# Reshaping a nanobody interface on a bacterial dehydratase

The target was 3-hydroxymyristoyl/3-hydroxydecanoyl-(acyl carrier protein) dehydratase from Bizionia, an enzyme of fatty acid synthesis. The site spanned loops, a helical surface and strands, mixing hydrophobic side chains with glutamates.

Target sequence: MIFGMTLNKMTEKSFTLPITNSAIIKELIPHREPVLLVDGLIHFEPQKAKASLTVLETNIFVENQKLSETGLLEHMAQTAALYTGYKFRSQNKPIKEGMIAAIKSASILNVPQINDTIISEVFITYEAEMLTQVSVTTSLNDTIIATATMSTVLNN

Starting nanobody: DVQLVESGGGLVQAGGSLRLSCAASGFTFSTVIMYWGRQAPGKGREWVSGINKKGDKTAYASSVKGRFTISRDNAKNTLYLQMNNLKPEDTALYYCARRRISPDGPSLKTYWGQGTQVTVSS

Structure prediction before any mutation:
Amino acid sequence: MIFGMTLNKMTEKSFTLPITNSAIIKELIPHREPVLLVDGLIHFEPQKAKASLTVLETNIFVENQKLSETGLLEHMAQTAALYTGYKFRSQNKPIKEGMIAAIKSASILNVPQINDTIISEVFITYEAEMLTQVSVTTSLNDTIIATATMSTVLNN
Amino acid sequence: DVQLVESGGGLVQAGGSLRLSCAASGFTFSTVIMYWGRQAPGKGREWVSGINKKGDKTAYASSVKGRFTISRDNAKNTLYLQMNNLKPEDTALYYCARRRISPDGPSLKTYWGQGTQVTVSS
């Protein structure tokens, strides 16, 4: 029994953390270029995850050598999506598309410049079958630059 | 009211070309990143291309890079997608889109047009 479950999920694909392979990231969330704003899943545990983004000059969310506020919020939302995608995949559940994120509150103290790497940590504060509420904290060089509270809704 | 109206779809043979247009109204077009997405029969919606506010930075899905070109005319409030060397797998309903995100408001939302059908025969 356990043998079959292990073979069906973990041995078919390399989902060992950290995940920085873009092909594997794309299997966990529906986001793609040009809207993909996570490049790594660094850490995962129940109700928590960490994701990364290095800000490339070619990114369409870059304005005046900086990631725009809208790009930063999009990255934070995608960090939450990445948590859900990894959790579903690890449980042999299908990835659901069309997640809708609502931002209930946000505070942006700074935005990263090109070549900066930001780390976002998502914490699940409420979780029901179709609705998830999260807290996201984004840091640059271990200094918090943004926080947000978000709700996500799964499409059926 | 935000309106996105796509046009220029049709039936074309493989290897052919089409140019899609999206007329935008109800918002300041030149201040918004714009996107094309598509939905093939029996599949989920996928992103195809995006373009920044000025039009000087673009990005493409790997499946269309080198064949499709996104552009915008901010004076005409119009987004374009030039599609060359079309393949049967490009058959889909094509949507233009904008995303609204507000740190002062409760929503992260994608606004989609009605779509224009592109059908590529072999």
């Amino acid at each position: 029994m356990i043998f079959g479950m292990t073979l069906n999920k973990m041995t078919e694909k390399s989902f060992t953390l950290p995940i920085t392979n873009s092909a594997i990231i794309k299997e966990l969330i529906p986001h793609r270029e040009p809207v993909l704003l996570v490049d790594g899943l660094i850490h995962f545990e129940p109700q928590k995850a960490k994701a990364s983004l290095t800000v490339l000059e070619t990114n369409i969310f870059v304005e005046n050598q900086k990631l725009s506020e809208t790009g930063l919020l999009e990255h934070m939302a995608q960090t939450a999506a990445l948590y859900t995608g990894y959790k579903f995949r690890s449980q042999n559940k299908p990835i659901k598309e069309g997640m809708i994120a609502a931002i209930k509150s946000a505070s942006i103290l700074n935005v990263p410049q090109i070549n900066d790497t930001i780390i976002s940590e998502v914490f699940i504060t409420y979780e029901a079958e179709m609705l998830t509420q999260v807290s996201v904290t984004t840091s640059l060089n271990d200094t918090i630059i943004a926080t947000a509270t978000m709700s996500t809704v799964l499409n059926n | 009211d935000v309106q996105l109206v796509e046009s220029g779809g049709g039936l074309v043979q493989a290897g052919g070309s089409l140019r899609l247009s999206c007329a935008a109204s109800g918002f300041t077009f030149s201040t918004v990143i714009m996107y094309w997405g598509r939905q093939a029969p029996g599949k989920g919606r996928e992103w195809v291309s995006g373009i920044n506010k000025k039009g000087d930075k673009t990005a493409y899905a790997s499946s269309v890079k080198g064949r499709f070109t996104i552009s915008r005319d901010n004076a005409k409030n119009t987004l374009y997608l030039q599609m060359n060397n079309l393949k049967p797998e490009d058959t889909a309903l094509y949507y233009c889109a904008r995303r609204r995100i507000s740190p002062d408001g409760p929503s992260l939302k994608t606004y989609w047009g009605q779509g224009t059908q592109v059908t590529v025969s072999s």

Numbering is sequential along each chain, and all mutations were in the nanobody. Each mutant was compared with the incumbent, the best design so far. Every structure, gain and loss described here was computed, not measured.

## The CDR loops and the target's strand edge

The first mutant was N52M/L108Y. Asn52 in CDR2 rested on target Ile60, while Leu108 in CDR3 touched target Ala101 and shared a backbone hydrogen bond with it. The pair was predicted to be strongly deleterious. No reliable binding pose emerged, so contacts could not explain why.

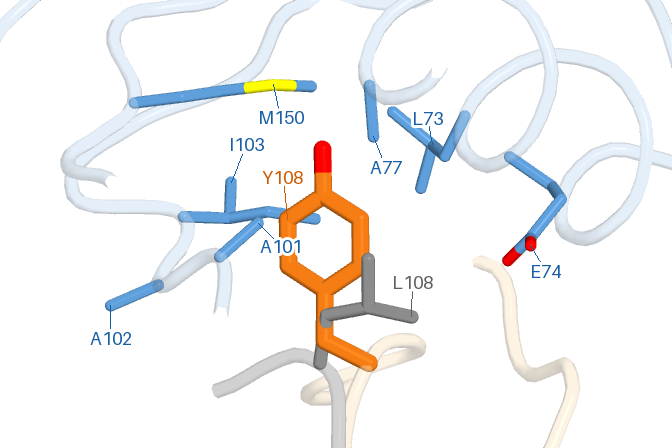
L108Y, overlaid on the earlier pose near target Glu74, Ala101 and Ile103, with the old side chain gray, the new one orange and target residues blue. Dashes in these pictures mark polar contacts in a single prediction; the text goes by what most predictions agree on, which may be fewer bonds.

Y35M/P106L replaced Tyr35 in CDR1, which lay against target Pro34 and Val35, and Pro106 in CDR3, whose backbone hydrogen-bonded to that of target Ile103. Predicted affinity fell sharply. The nanobody could not be placed with confidence, and either mutation might have been responsible.

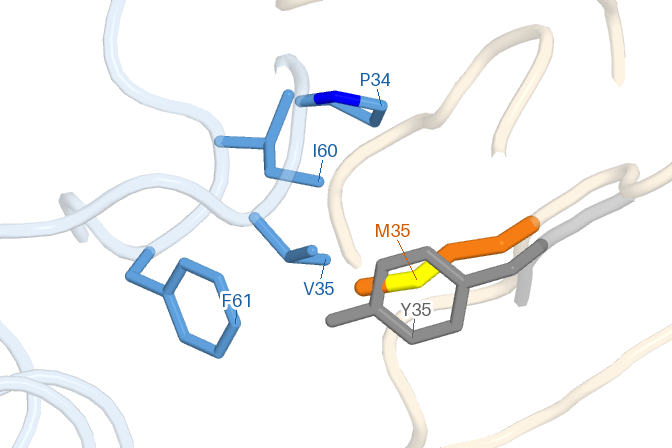
Y35M beside target Pro34, Val35, Ile60 and Phe61.

K57G/S102R altered Lys57 in CDR2, which touched target Ile60 and hydrogen-bonded to the backbone of target Glu57, and Ser102, which grazed target Ile103. It came out far behind in the prediction, with no dependable pose. Losing the lysine's hold on the target loop may have contributed.

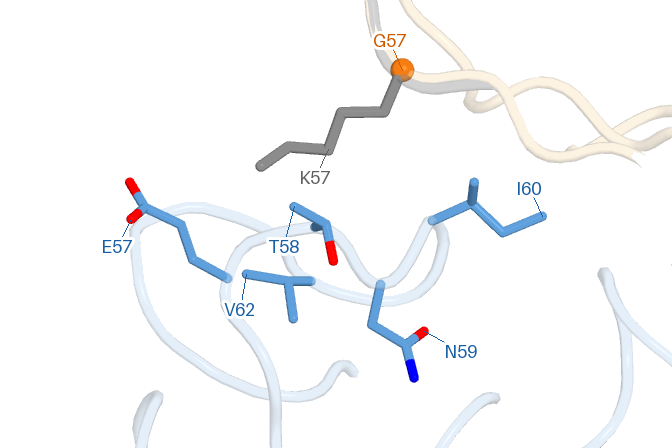
K57G, overlaid on the earlier pose, near target Glu57, Ile60 and Val62.

I33M/L108F changed Ile33 in CDR1, seated on target Ile60 and Phe61, along with Leu108 beside target Ala101. This was a much poorer predicted binder, of uncertain placement. An aromatic ring at 108 may have fitted badly, though it was never tried alone.

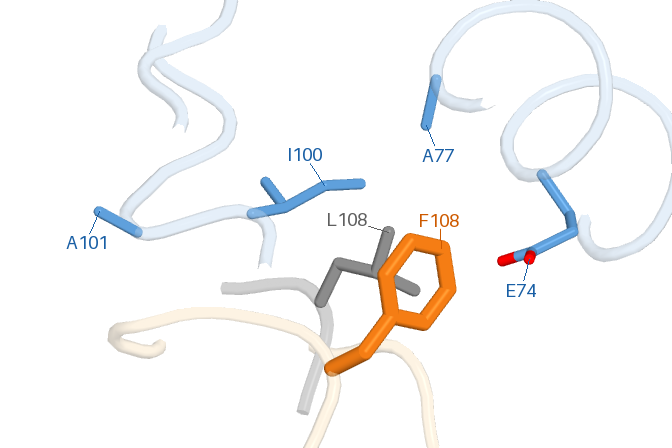
L108F with target Glu74, Ala77, Ile100 and Ala101.

P103V/P106G removed two CDR3 prolines. Pro103 only brushed target Leu73 and Ala106, and Pro106 made the backbone bond to target Ile103. Predicted affinity rose, and this mutant became the incumbent. Val103 settled against target Ala106 and Ile108, while Gly106 kept the bond. Added hydrophobic contact and a less constrained loop could both have helped.

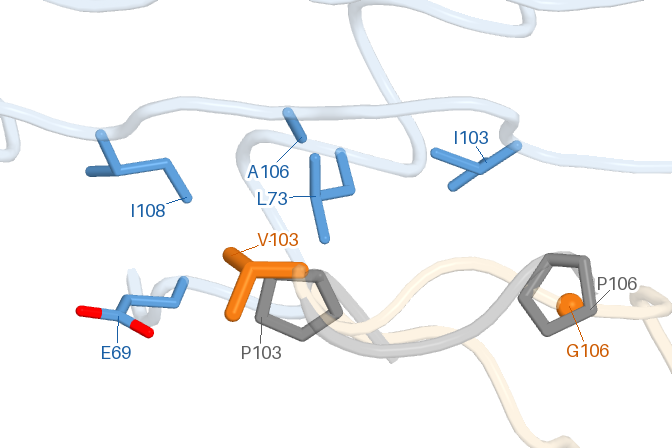
P103V/P106G near target Leu73, Ile103, Ala106 and Ile108.

G50Y/G106A gave side chains to Gly50, which scarcely reached target Pro34 and Ile60, and Gly106, bonded to target Ile103. It was predicted to be highly deleterious and yielded no trustworthy pose. The tyrosine may have lacked room, or the loop may have preferred glycine.

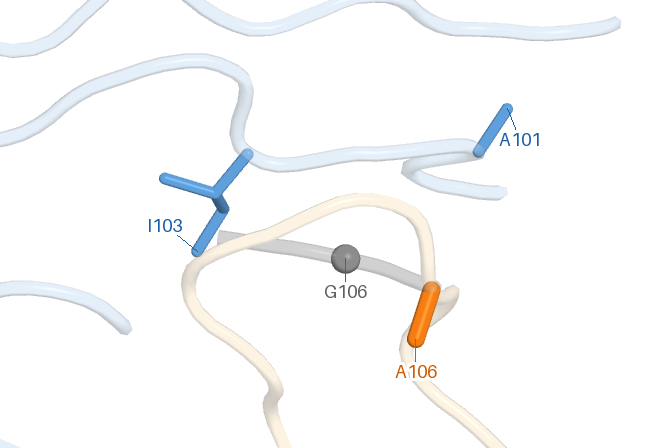
G106A beside target Ala101 and Ile103.

G106P/K109T restored proline opposite target Ile103 and replaced Lys109, which had no consistent target contact. The mutant came out behind in the prediction. Pro106 lost the backbone bond, Ile101 left target Ile103, and Val103 traded target Ala106 and Ile108 for target Ser105. Proline had made that bond in the starting design, so its fit probably depended on the surrounding loop.

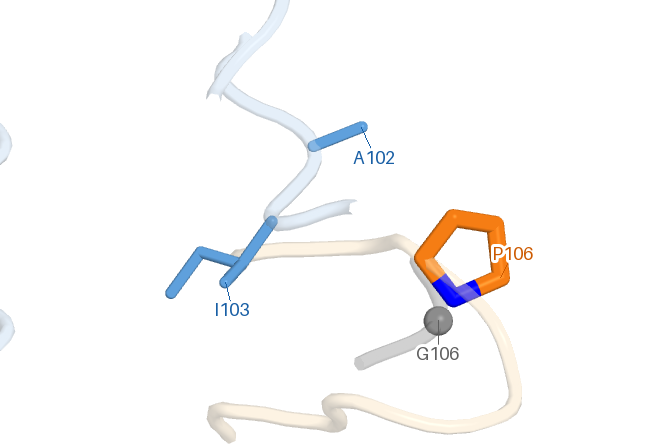
G106P beside target Ala102 and Ile103.

## Around the target's helical surface

T31S/I101V trimmed Thr31, which made no lasting target contact, and Ile101 in CDR3, which lay against target Thr70, Leu73, Glu74 and Ile103. Predicted affinity fell. Val101 reached only target Thr70 and Leu73, suggesting that the lost packing mattered in this incumbent.

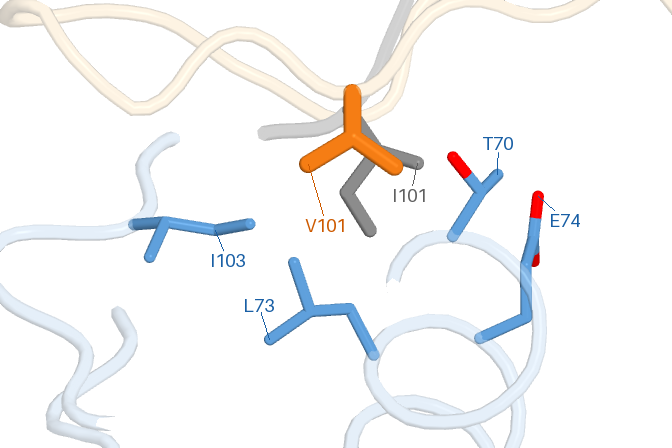
I101V with target Thr70, Leu73, Glu74 and Ile103.

A59V/R99H changed Ala59, next to target Pro34, and Arg99 in CDR3, which formed a salt bridge with target Glu74. It was a poorer predicted binder. Val59 added target Ile60, and His99 touched target Phe61 and hydrogen-bonded to target Glu74, but the salt bridge was gone. The pose shifted, costing Asn52 and Lys53 their packing. A mostly uncharged histidine was probably a weaker partner for glutamate.

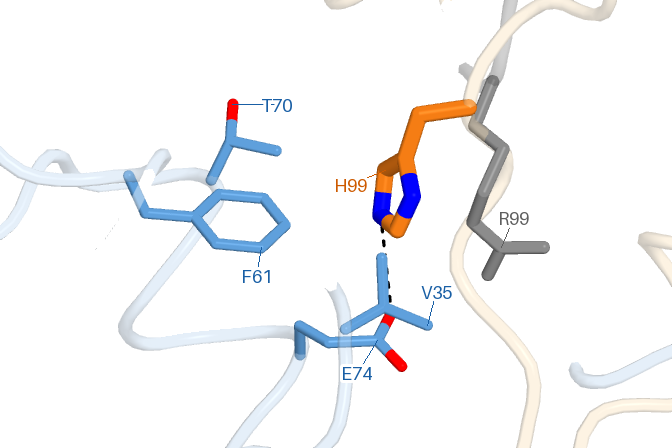
R99H among target Val35, Phe61, Thr70 and Glu74.

Y35M/K57L replaced Tyr35, on target Pro34 and Val35, and Lys57, which contacted target Ile60, Val62 and the Glu57 backbone. Predicted affinity fell steeply, leaving no credible pose. Losing the ring, the lysine's amino group or both could have been the cause.

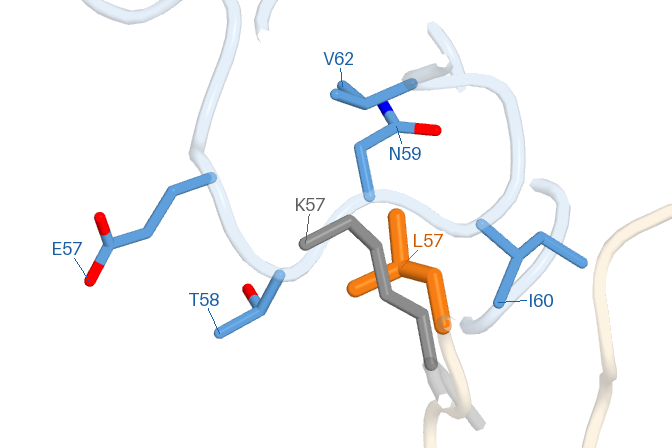
K57L beside target Glu57, Thr58, Ile60 and Val62.

N52S/D104E/L108M altered Asn52 on target Ile60, Asp104 with no steady partner, and Leu108 at target Ala101. The combination was predicted to be beneficial and was carried forward. Ser52 stayed on target Ile60 and Glu104 remained free, while Met108 exchanged the backbone bond for packing against target Glu74, Ala77 and Ile103.

Elsewhere, Lys57 lost its hydrogen bond, Ile101 left target Ile103, and Val103 left target Ile108. Methionine's flexible reach plausibly outweighed these losses, although its effect was not isolated.

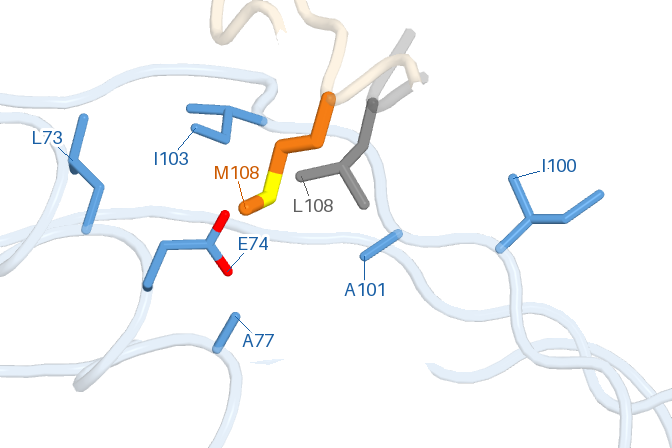
L108M near target Glu74, Ala77, Ala101 and Ile103.

S52M/K57V/M108Y changed Ser52 on target Ile60, Lys57 on target Thr58, Ile60 and Val62, and Met108 on target Glu74, Ala77 and Ile103. It came out far behind in the prediction, without a reliable pose. Tyrosine may have been too bulky at 108, but both CDR2 mutations were also suspects.

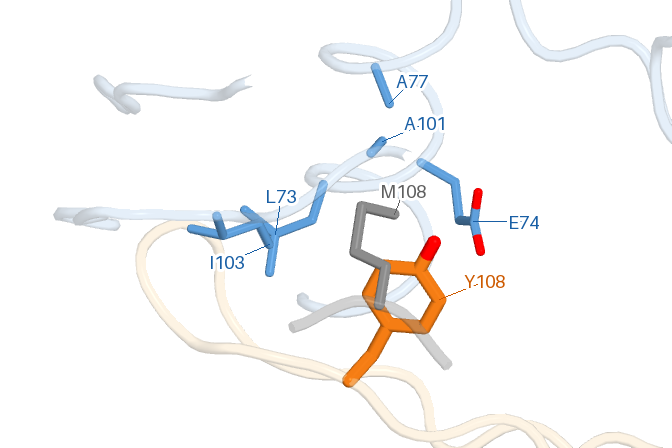
M108Y, overlaid on the earlier pose, near target Leu73, Glu74, Ala77 and Ile103.

T31S/I101V was then applied to the current incumbent. Thr31 still lacked a steady partner, and Ile101 now touched target Thr70, Leu73 and Glu74. The mutant came out ahead in the prediction and became the incumbent. Val101 again contacted target Thr70 and Leu73. Because Ile101 had already lost target Ile103, shortening it probably cost less this time, though the contacts did not explain an actual gain.

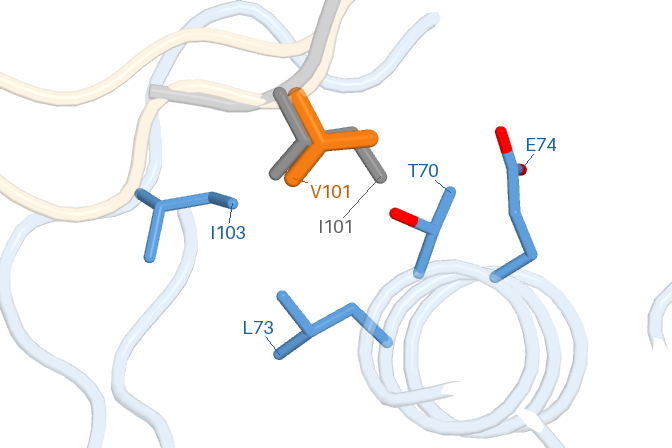
I101V alongside target Thr70, Leu73, Glu74 and Ile103.

## CDR3 and the target's loops

G105Q/S107I flanked Gly106. Gly105 had no persistent target contact, and Ser107 skimmed target Ala101, Ala102 and Ile103. This was a better predicted binder, and both mutations were kept. Gln105 found no steady partner and Ile107 only grazed target Ile103, so contacts offered no explanation. An effect on loop shape was one possibility.

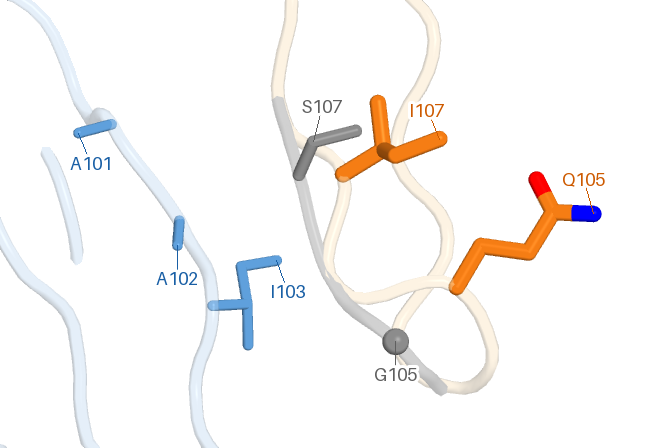
G105Q/S107I near target Ala101, Ala102 and Ile103.

Y35I/R99S replaced Tyr35, on target Pro34, and Arg99, by now salt-bridged to both target Glu33 and Glu74. It was predicted to be severely deleterious, with no convincing pose. Short, neutral serine could not form those bridges, and losing the tyrosine may have added to the cost.

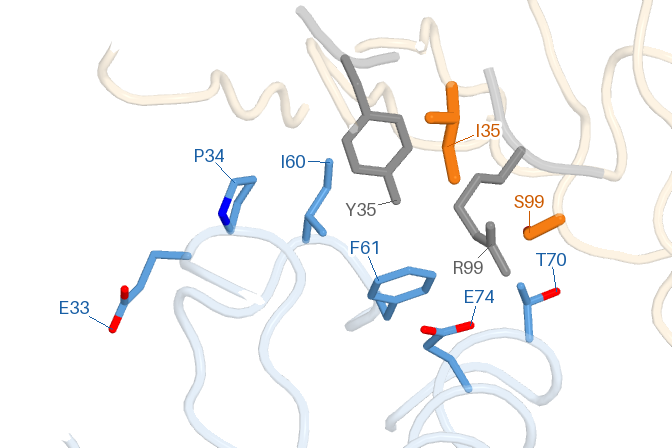
Y35I/R99S with target Glu33, Pro34, Phe61 and Glu74.

S52M/K57I changed Ser52, on target Ile60, and Lys57, which lay along target Glu57, Thr58 and Ile60 and hydrogen-bonded to the backbone of target Val62. Predicted affinity fell a long way, and the placement was uncertain. Neither new side chain could donate a hydrogen bond, which this target loop may have favored.

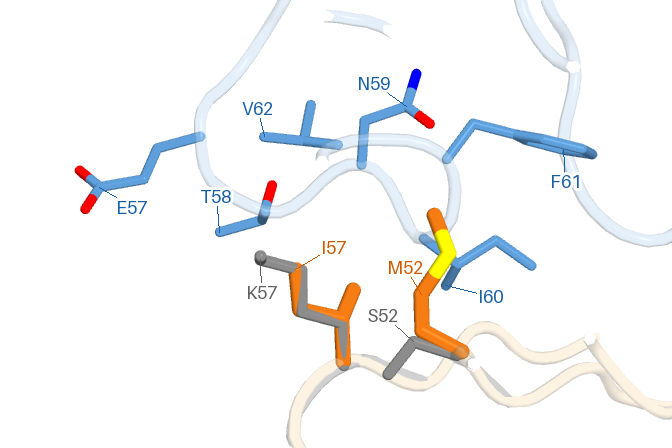
S52M/K57I, overlaid on the earlier pose, along target Glu57 through Val62.

K53P/I107V/M108I altered Lys53, salt-bridged to target Glu63; Ile107, lightly touching target Ile103; and Met108, nestled among target Leu73, Glu74, Ala77, Ile100 and Ile103. It was a far poorer predicted binder. Val107 still grazed its partner, but Pro53 lost the salt bridge, Ile108 kept only target Ile100 and Ile103, and Gly106 lost its backbone bond. These losses likely outweighed new packing by Tyr35 and Val101.

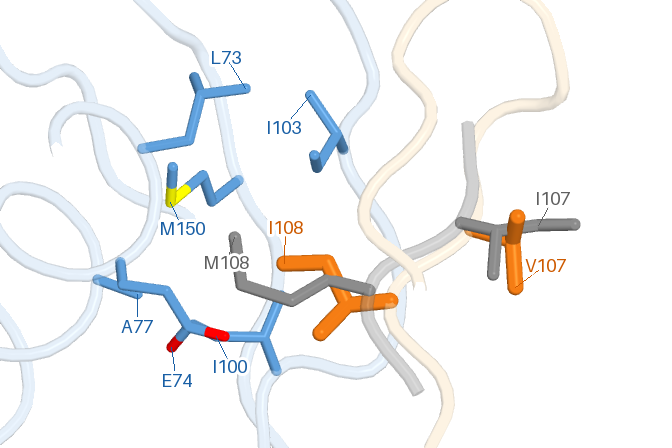
I107V/M108I near target Leu73, Glu74, Ala77, Ile100 and Ile103.

I33V/R99Y changed Ile33, on target Ile60 and Phe61, and Arg99, paired with target Glu33 and Glu74. It came out behind in the prediction. Val33 kept both partners, while Tyr99 touched target Phe61 and Thr70 and hydrogen-bonded to target Glu74. Nearby contacts rearranged, with Val101 leaving target Leu73. As with histidine, a ring and a hydrogen bond apparently could not replace the charge.

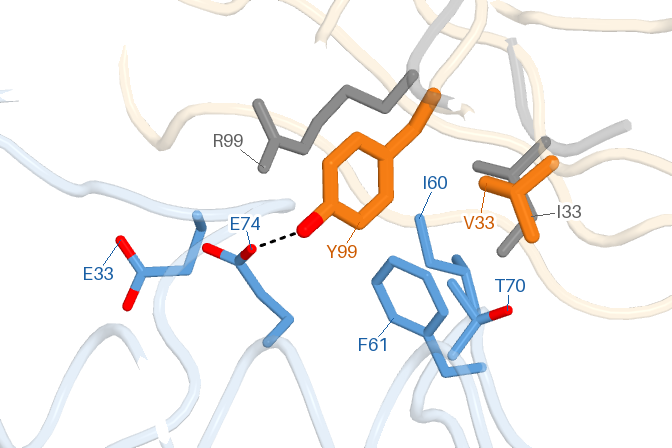
I33V/R99Y among target Glu33, Ile60, Phe61, Thr70 and Glu74.

## The interface as a whole

The best design was the incumbent established by G105Q/S107I. It carried T31S/N52S/I101V/P103V/D104E/G105Q/P106G/S107I/L108M and was a far better predicted binder than the starting nanobody, with a confidently modelled interface.

Final sequence: DVQLVESGGGLVQAGGSLRLSCAASGFTFSSVIMYWGRQAPGKGREWVSGISKKGDKTAYASSVKGRFTISRDNAKNTLYLQMNNLKPEDTALYYCARRRVSVEQGIMKTYWGQGTQVTVSS

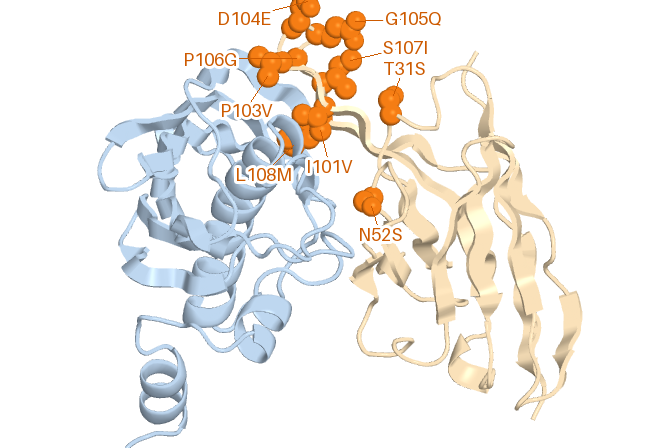
The final complex, with the target pale blue, the nanobody pale orange and side chains that differ from the start as orange spheres.

Because mutations always came in groups, preferences at single positions remain inferences. The predictions favored long, positive side chains at three places: Arg99 between target Glu33 and Glu74, Lys53 at target Glu63, and Lys57 reaching the backbone of target Val62. Around them, Ile33 and a small, polar Ser52 covered target Ile60, aromatic Tyr35 met target Pro34, and framework Trp47 lay along target His31 through Pro34.

In CDR3, the predictions favored a flexible, unbranched Met108 spanning the target's helix and strand, a compact hydrophobic Val103 on target Ala106, and Gly106 bonded to the backbone of target Ile103. Position 101 held an aliphatic side chain against target Thr70 and Leu73, with the preferred size depending on the rest of the design.

On this computed evidence, the changes to avoid were removing those positive charges, replacing Tyr35, putting methionine at 52, giving Gly106 a side chain, and placing an aromatic ring or isoleucine at 108.